Researcher: How does an antibody grip a surface rich in carboxylates, with basic side chains and exposed aromatic rings among them? The target is a Gfo/Idh/MocA family protein from Tetragenococcus koreensis.

Target sequence: MRNYQWGIIGTGDIAHQFVSQFKNNQSSISGVAARNFEKTKAFAQEYSIPSAYETVEELLDNPEIDMVYVAVPNNIHHYYITKSLQKGKHVLCGMCQIF

Starting antibody Fv: VH: EVQLQESGPSLVKPSQTLSLTCSVTGDSVTSGHSSWIRKFPGNKLEYMGYIDDEGDTYYHPSLKSRISITRDTSKNQYYLQLNSVTTEDTATYYCARYPLKYWGQGTSVTVSS VL: DIVLTQSPATLSVTPGDSVSLSCRASQSIVRYLHWYQQKSHESPRLLIKYASQLASGIPSRFSGSGSGTDFTLSINSVETEDFGMYFCQQSWEKPKTFGGGTKLEIK

Here is the predicted structure of the unmutated complex.
Amino acid sequence: MRNYQWGIIGTGDIAHQFVSQFKNNQSSISGVAARNFEKTKAFAQEYSIPSAYETVEELLDNPEIDMVYVAVPNNIHHYYITKSLQKGKHVLCGMCQIF
Amino acid sequence: EVQLQESGPSLVKPSQTLSLTCSVTGDSVTSGHSSWIRKFPGNKLEYMGYIDDEGDTYYHPSLKSRISITRDTSKNQYYLQLNSVTTEDTATYYCARYPLKYWGQGTSVTVSS
Amino acid sequence: DIVLTQSPATLSVTPGDSVSLSCRASQSIVRYLHWYQQKSHESPRLLIKYASQLASGIPSRFSGSGSGTDFTLSINSVETEDFGMYFCQQSWEKPKTFGGGTKLEIK
Repeated sequence: MRNYQWGIIGTGDIAHQFVSQFKNNQSSISGVAARNFEKTKAFAQEYSIPSAYETVEELLDNPEIDMVYVAVPNNIHHYYITKSLQKGKHVLCGMCQIF
Repeated sequence: EVQLQESGPSLVKPSQTLSLTCSVTGDSVTSGHSSWIRKFPGNKLEYMGYIDDEGDTYYHPSLKSRISITRDTSKNQYYLQLNSVTTEDTATYYCARYPLKYWGQGTSVTVSS
Repeated sequence: DIVLTQSPATLSVTPGDSVSLSCRASQSIVRYLHWYQQKSHESPRLLIKYASQLASGIPSRFSGSGSGTDFTLSINSVETEDFGMYFCQQSWEKPKTFGGGTKLEIK
């Protein structure tokens, strides 16, 4: 039985909070994607995340990723939540608020 | 299924502008990266640049002064414009997306007087 | 610019043979190395991404390995449809660059 694998969408403060507090021996973080690839690579290196994806679509296309943490601002999080659900991922949203 | 198709002239005269269109079906042109790649005679490939999901562009530094990549979301197309062409721009031009999961069939462009 | 050097330039093999193709980067690109196949009169096809991740729809006889500067594409039991050109490409730093290619041909 394999660990649940998380993908992170976004590299802002909420993403840092989630990843830095991640303590789960039944789960691992295997990928991250965000708009700025240089920042995404730095984020992956900081937290020892195996893969920084150049696009969110590449992250979502990985069948080994089970769960996605959406850590982007409200004005774009609906798009990424919808895309993640369409790819069969469980979704947790770190910045789900109206306005 | 995602499909890409290049269209445009096959012959362009030196100093003119090369204009190519990539028509996209099966996905939105605003999803992922939309790129242009060219293959020179002799099998050398060059990553020319891309336009991302928010409309921001990246261009190869050697082309930066004369390249433009744009898109039209209502037609679900994106475009390459290469100004001031020379015979050294003779190549097969490909559109590719995702960044490079989906490829068009390629279009051969000759720059000749 | 990061230079990718592919070797050998040409590999001549019989179907059923297993082969390895090399791609060496001029500086570390971590695992940001991708492999493509291009057969005659066809567009490139993505085989391997991020050094070792098999692209969707690609047969399991293809595999990738390596990190840093040295990368390998392996084909176990080459089939007749596998002959053609193979290119590596890096996405670690801009400009993104391709290797010069390896031609896999029938002996």

Modeller: It needs to match those charges and replace the hydrogen bonds that water provides. All structures and binding outcomes here are computational estimates, with nothing measured. Numbering runs sequentially along each chain, and the baseline is the best design so far.

Researcher: What does the first step, heavy-chain Y98L with light-chain K96R, do?

Modeller: It is predicted to destabilize the complex. In the baseline, Tyr98 in CDR-H3 lies against target Glu57, Glu58 and Asp61, hydrogen-bonding to the last, while Lys96 pairs with target Glu54. Leucine's side chain cannot hydrogen-bond, but with no reliable pose the cause stays open.

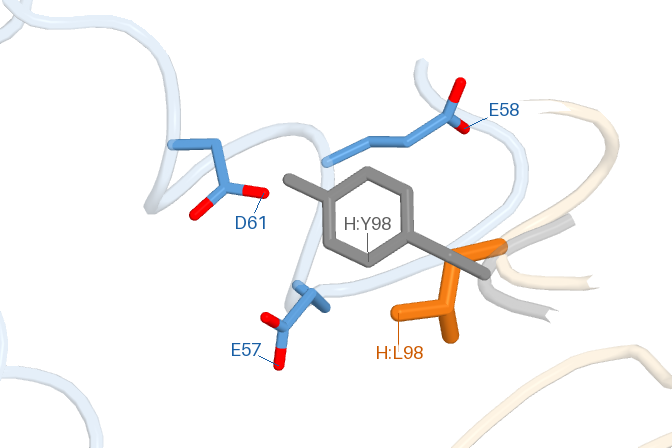
Heavy-chain Y98L, with the old side chain gray, the new orange, and target Glu57, Glu58 and Asp61 blue. Only one of the repeated predictions is pictured each time, with dashes for its possible hydrogen bonds; the discussion ignores those that don't recur across predictions.

Researcher: Heavy-chain D52S with light-chain Y32R?

Modeller: That scores far below the baseline, and its placement is uncertain. Asp52 has no steady contact to lose. Tyr32 in CDR-L1 rests on target Phe37 and Lys41 and bonds to the Ala52 backbone, so arginine may bring unwelcome charge near that lysine.

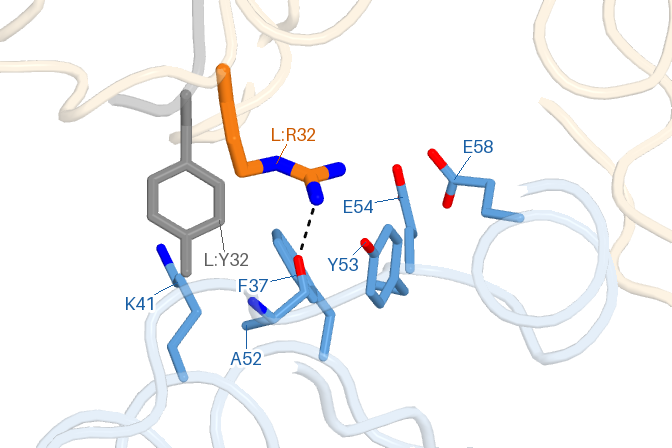
Light-chain Y32R near target Phe37, Lys41 and Ala52.

Researcher: And heavy-chain D27G with D52N?

Modeller: The prediction is essentially level. Asp27 only grazes target Lys83, and neither replacement finds a steady partner, so both positions seem peripheral in this baseline.

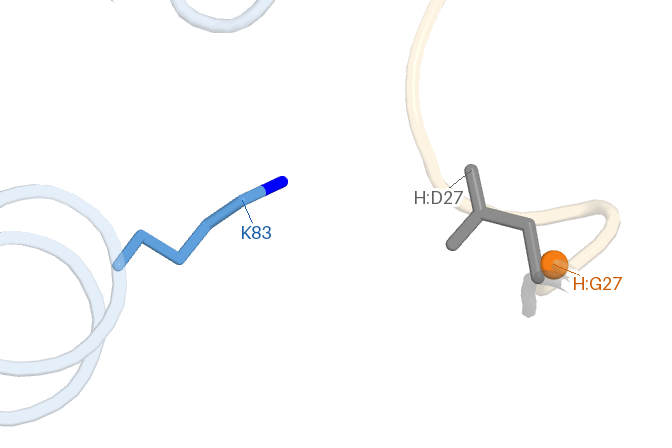
Heavy-chain D27G near target Lys83.

Researcher: What about the light-chain swap K49R?

Modeller: It comes out ahead in the prediction and becomes the baseline. This framework lysine brushes target Asp61, and arginine brushes Glu58 too. Its broader charged group may suit that acidic patch, though such faint contacts explain little.

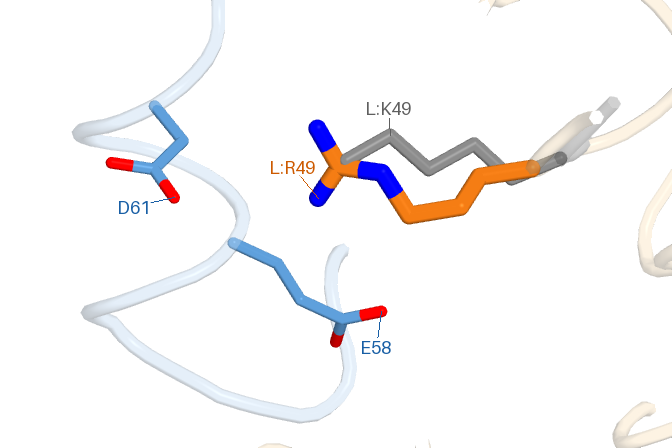
Light-chain K49R near target Glu58 and Asp61.

Researcher: Light-chain Y50N with S91D?

Modeller: The pair is expected to reduce affinity sharply, and yields no dependable pose. Tyr50 in CDR-L2 lies against target Tyr53 and hydrogen-bonds to Glu58 and the Glu54 backbone. Asparagine gives up the ring, while Asp91 could put negative charge near target Glu54.

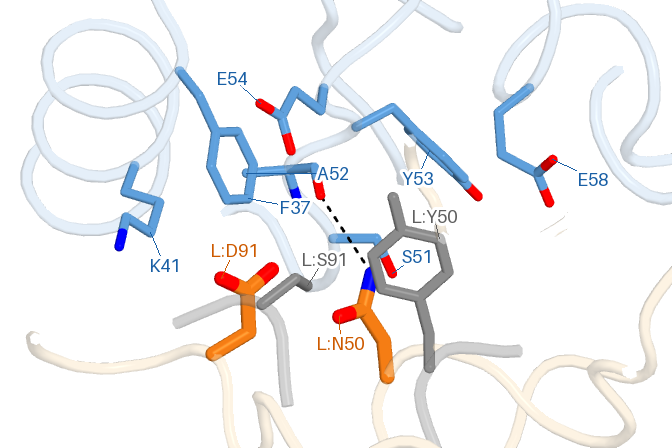
Light-chain Y50N and S91D near target Tyr53, Glu54 and Glu58.

Researcher: How do heavy-chain T30I and P99H fare?

Modeller: They fall far behind in the prediction, with the pose unresolved. Thr30 has no steady partner, whereas Pro99 sits against target Glu58. Losing proline's rigidity may unsettle CDR-H3.

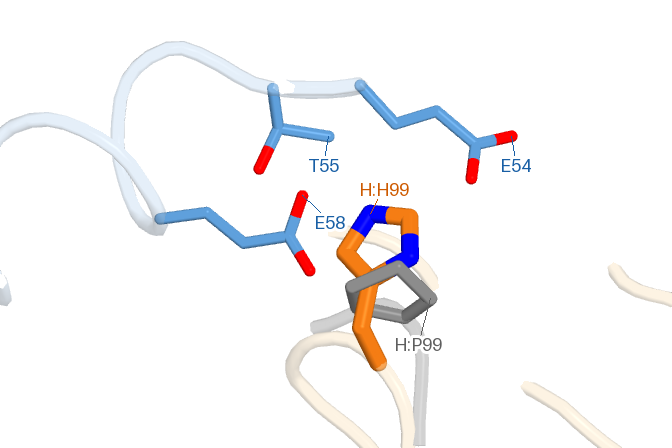
Heavy-chain P99H near target Glu54, Thr55 and Glu58.

Researcher: Heavy-chain P99I with light-chain R49K?

Modeller: This step is predicted to destabilize the complex greatly. It removes both the proline against target Glu58 and the arginine nearby. No trustworthy pose emerges, and either swap could contribute.

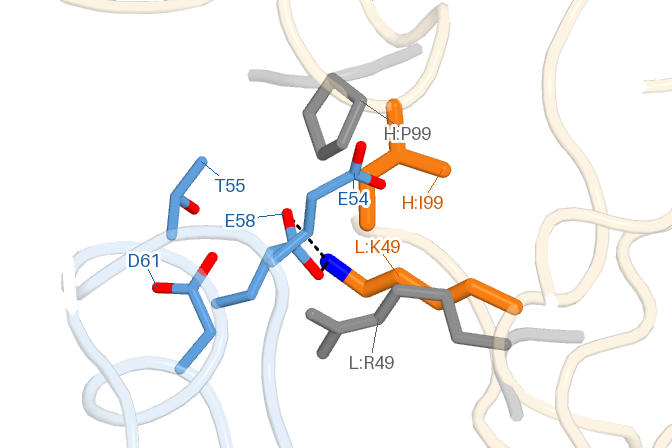
Heavy-chain P99I and light-chain R49K near target Glu58 and Asp61.

Researcher: And heavy-chain P99L alone?

Modeller: It scores below the baseline. Leucine meets target Glu54 and Thr55 instead of Glu58, and heavy-chain Ser31 loses its hydrogen bonds to target Glu57 and Lys83. Proline's compact ring probably helps seat the surrounding loops.

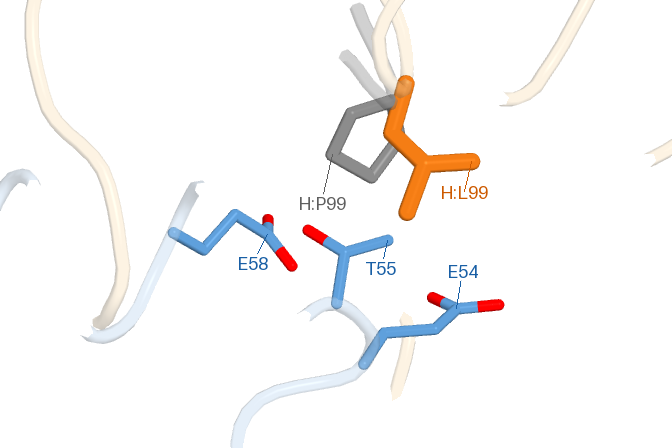
Heavy-chain P99L near target Glu54, Thr55 and Glu58.

Researcher: What comes of heavy-chain D56G with light-chain Y50F?

Modeller: Predicted affinity hardly moves, so the baseline stays. Glycine drops the salt bridge to target Arg35. Phenylalanine gives up tyrosine's hydrogen bonds but lies against target Ser51 and Tyr53. The lost bonds look dispensable here, unless the swaps offset each other.

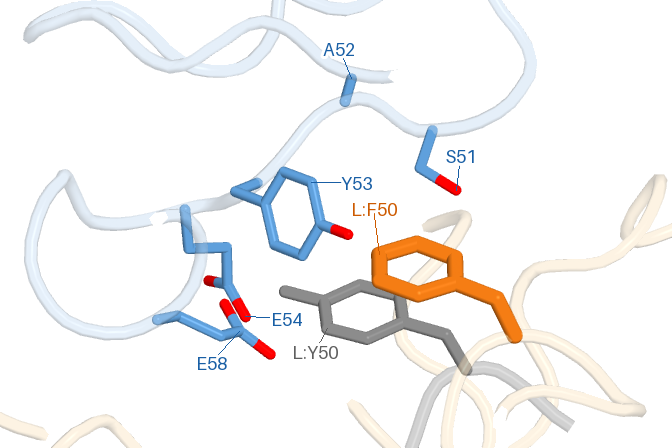
Light-chain Y50F near target Ser51, Tyr53 and Glu58.

Researcher: Heavy-chain D56N with light-chain Y50K?

Modeller: That comes out behind in the prediction. The bridge to target Arg35 goes again, while Lys50 pairs with target Glu58 and still touches Tyr53. A flexible chain may be a poor substitute for a ring, even with a new salt bridge.

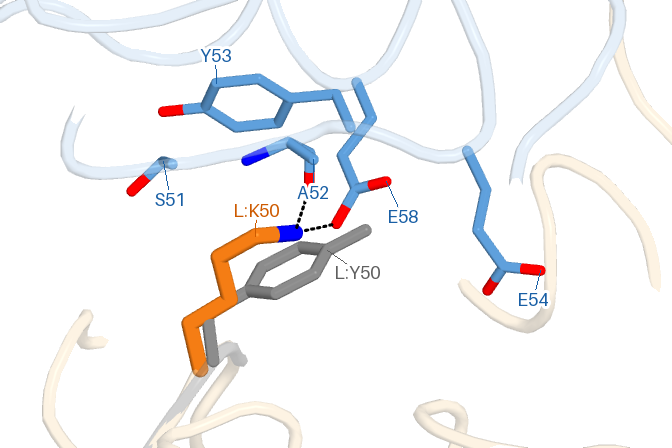
Light-chain Y50K near target Tyr53 and Glu58.

Researcher: Heavy-chain Y98N with light-chain Y50H?

Modeller: Together they are expected to enhance affinity, and both enter the baseline. Asn98 sheds tyrosine's broad contact but keeps a hydrogen bond to target Asp61. His50 keeps a ring against target Tyr53 and bonds to Ser51. Salt bridges also form from heavy-chain Asp52 to target Arg35 and from light-chain Arg49 to target Glu58. Smaller side chains may let the surfaces settle together, though neither swap can be credited alone.

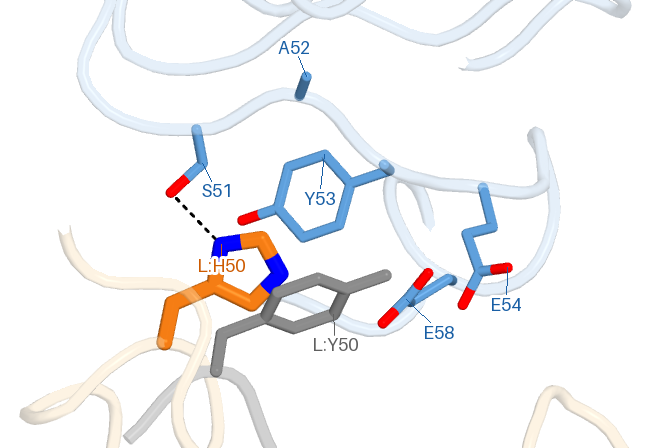
Light-chain Y50H near target Ser51 and Tyr53.

Researcher: What about heavy-chain S31P and G32R, in CDR-H1?

Modeller: They score below the new baseline. Proline loses serine's hydrogen bond to target Glu57. Arginine pairs with target Asp61 but approaches the positive Lys87, and heavy-chain Asp52 and Asp56 both let go of target Arg35. Those costs plausibly outweigh the gain.

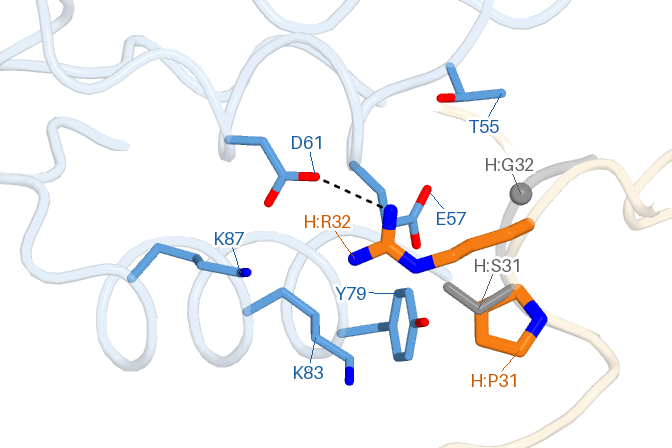
Heavy-chain S31P and G32R near target Glu57, Asp61 and Lys87.

Researcher: Light-chain Y32H with W92Q?

Modeller: Affinity is expected to drop. His32 still touches target Phe37 but loses the bond to the Ala52 backbone. Gln92 in CDR-L3 keeps its own backbone bond to target Lys41, without tryptophan's packing against that lysine. Either loss could matter.

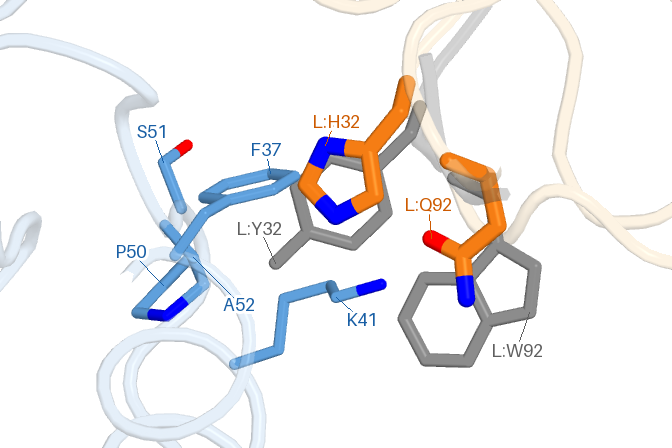
Light-chain Y32H and W92Q near target Phe37, Lys41 and Ala52.

Researcher: And reverting light-chain residues with R49K and H50Y?

Modeller: The result scores far below the baseline. Lys49 keeps the bridge to target Glu58, and Tyr50 regains its old hydrogen bonds in place of the Ser51 contact. Heavy-chain Asp52 releases target Arg35, but these changes hardly explain so large a fall.

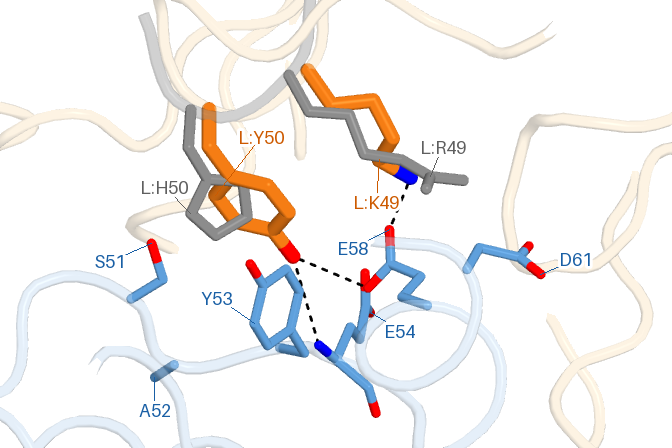
Light-chain R49K and H50Y near target Ser51, Tyr53 and Glu58.

Researcher: Heavy-chain G32S with N98Y?

Modeller: The prediction puts them far behind. Ser32, like glycine, only skims target Thr55 and Glu57. The restored Tyr98 finds no steady contact, so the bond to target Asp61 disappears, as do the bridges from heavy-chain Asp52 and Asp56 to target Arg35. Tyrosine's fit apparently depends on its neighbours.

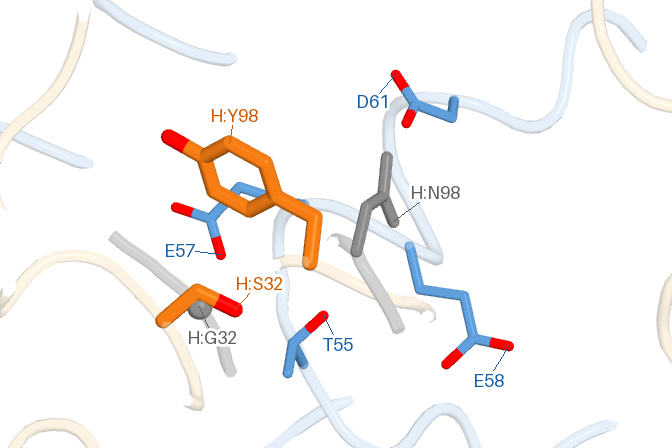
Heavy-chain G32S and N98Y near target Thr55, Glu57 and Asp61.

Researcher: Heavy-chain K101R with light-chain Y32P?

Modeller: This step is predicted to destabilize the complex severely. Arg101 preserves lysine's bridge to target Asp61 but comes near Lys87. Pro32 scarcely reaches target Phe37 and, having no hydrogen-bond donor, loses the link to the Ala52 backbone.

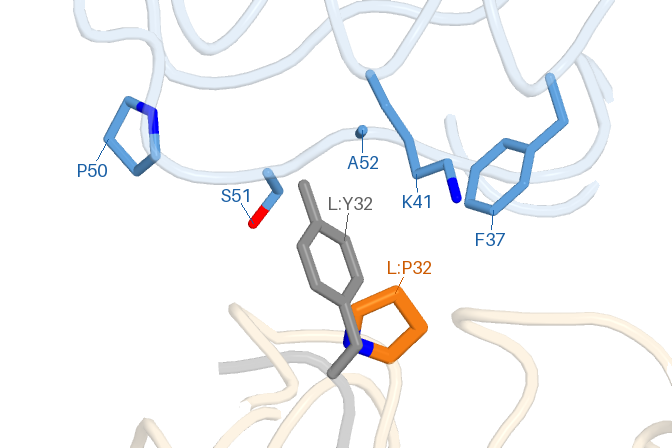
Light-chain Y32P near target Phe37 and Ala52.

Researcher: Light-chain Y32N with Q53I?

Modeller: That scores above the baseline and replaces it. Asn32 gives up packing on target Phe37 yet keeps the Ala52 backbone bond, suggesting that the bond matters more than the ring. Ile53 in CDR-L2 trades hydrogen bonds with target Ser51 and Tyr53 for packing against Asn62. Heavy-chain Asp53 also gains a bridge to target Arg35. The swaps' separate shares are unknown.

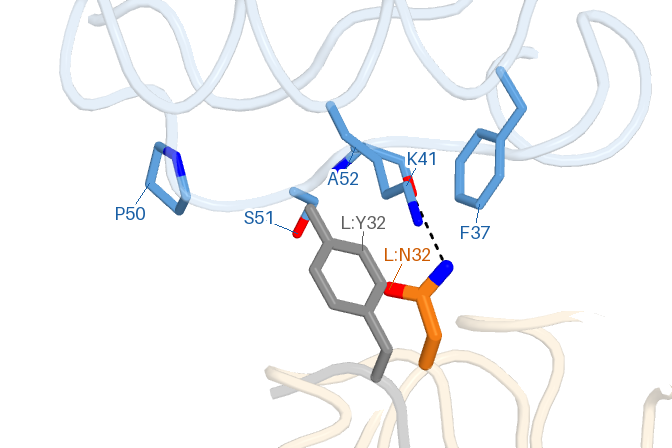
Light-chain Y32N near target Phe37 and Ala52.

Researcher: And light-chain V30L?

Modeller: It is expected to reduce affinity. Valine in CDR-L1 lightly touches target Pro50, while leucine makes no steady contact. So small a difference leaves the result largely unexplained.

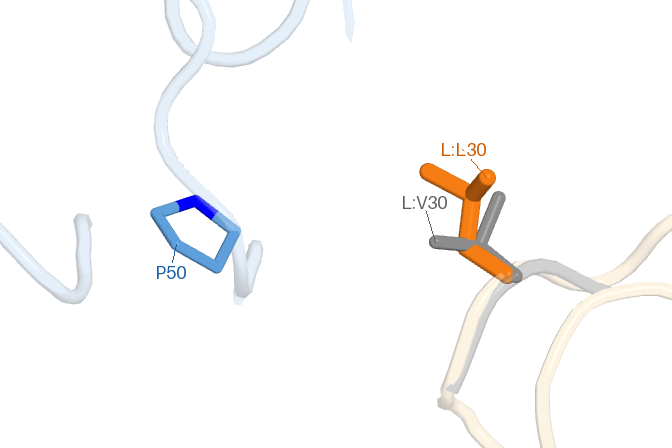
Light-chain V30L near target Pro50.

Researcher: Which design is best overall?

Modeller: The one carrying heavy-chain Y98N and light-chain Y32N, K49R, Y50H and Q53I. It scores far above the start, with a confidently predicted interface.

Final sequence: VH: EVQLQESGPSLVKPSQTLSLTCSVTGDSVTSGHSSWIRKFPGNKLEYMGYIDDEGDTYYHPSLKSRISITRDTSKNQYYLQLNSVTTEDTATYYCARNPLKYWGQGTSVTVSS VL: DIVLTQSPATLSVTPGDSVSLSCRASQSIVRNLHWYQQKSHESPRLLIRHASILASGIPSRFSGSGSGTDFTLSINSVETEDFGMYFCQQSWEKPKTFGGGTKLEIK

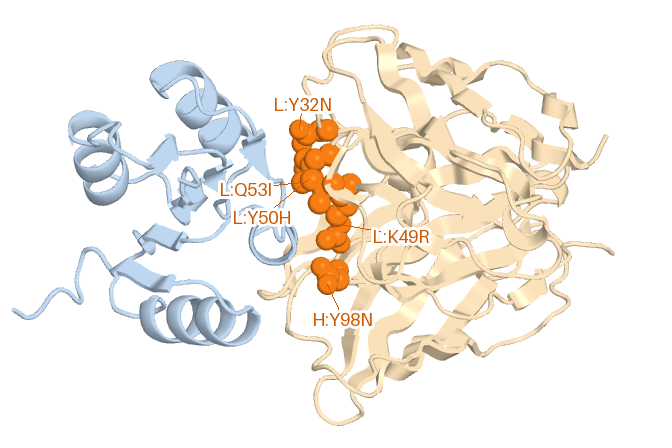
The whole final complex, with the target pale blue, the antibody pale orange and the changed side chains as orange spheres.

Researcher: So what does this target want from a binder?

Modeller: The predictions favor charges matched patch by patch. Heavy-chain Asp52, Asp53, Glu54 and Asp56 in CDR-H2 surround target Arg35, though Asp56 may be expendable. Light-chain Arg49 and heavy-chain Lys101 meet target Asp61, and light-chain Lys96 meets target Glu54.

They also favor small polar side chains, in the combinations tried: heavy-chain Asn98 for target Asp61, and light-chain Asn32 for the target's Ala52 backbone. Packing comes from heavy-chain Pro99 against target Thr55 and Glu58, light-chain His50 against target Tyr53, light-chain Ile53 against target Asn62, and light-chain Trp92 against target Phe37 and Lys41.

They disfavor replacing heavy-chain Pro99 and, less certainly because those swaps come paired, enlarging heavy-chain Gly32, removing the ring at light-chain 50 or losing the bond to target Ala52. A new salt bridge alone is no guarantee of better predicted affinity.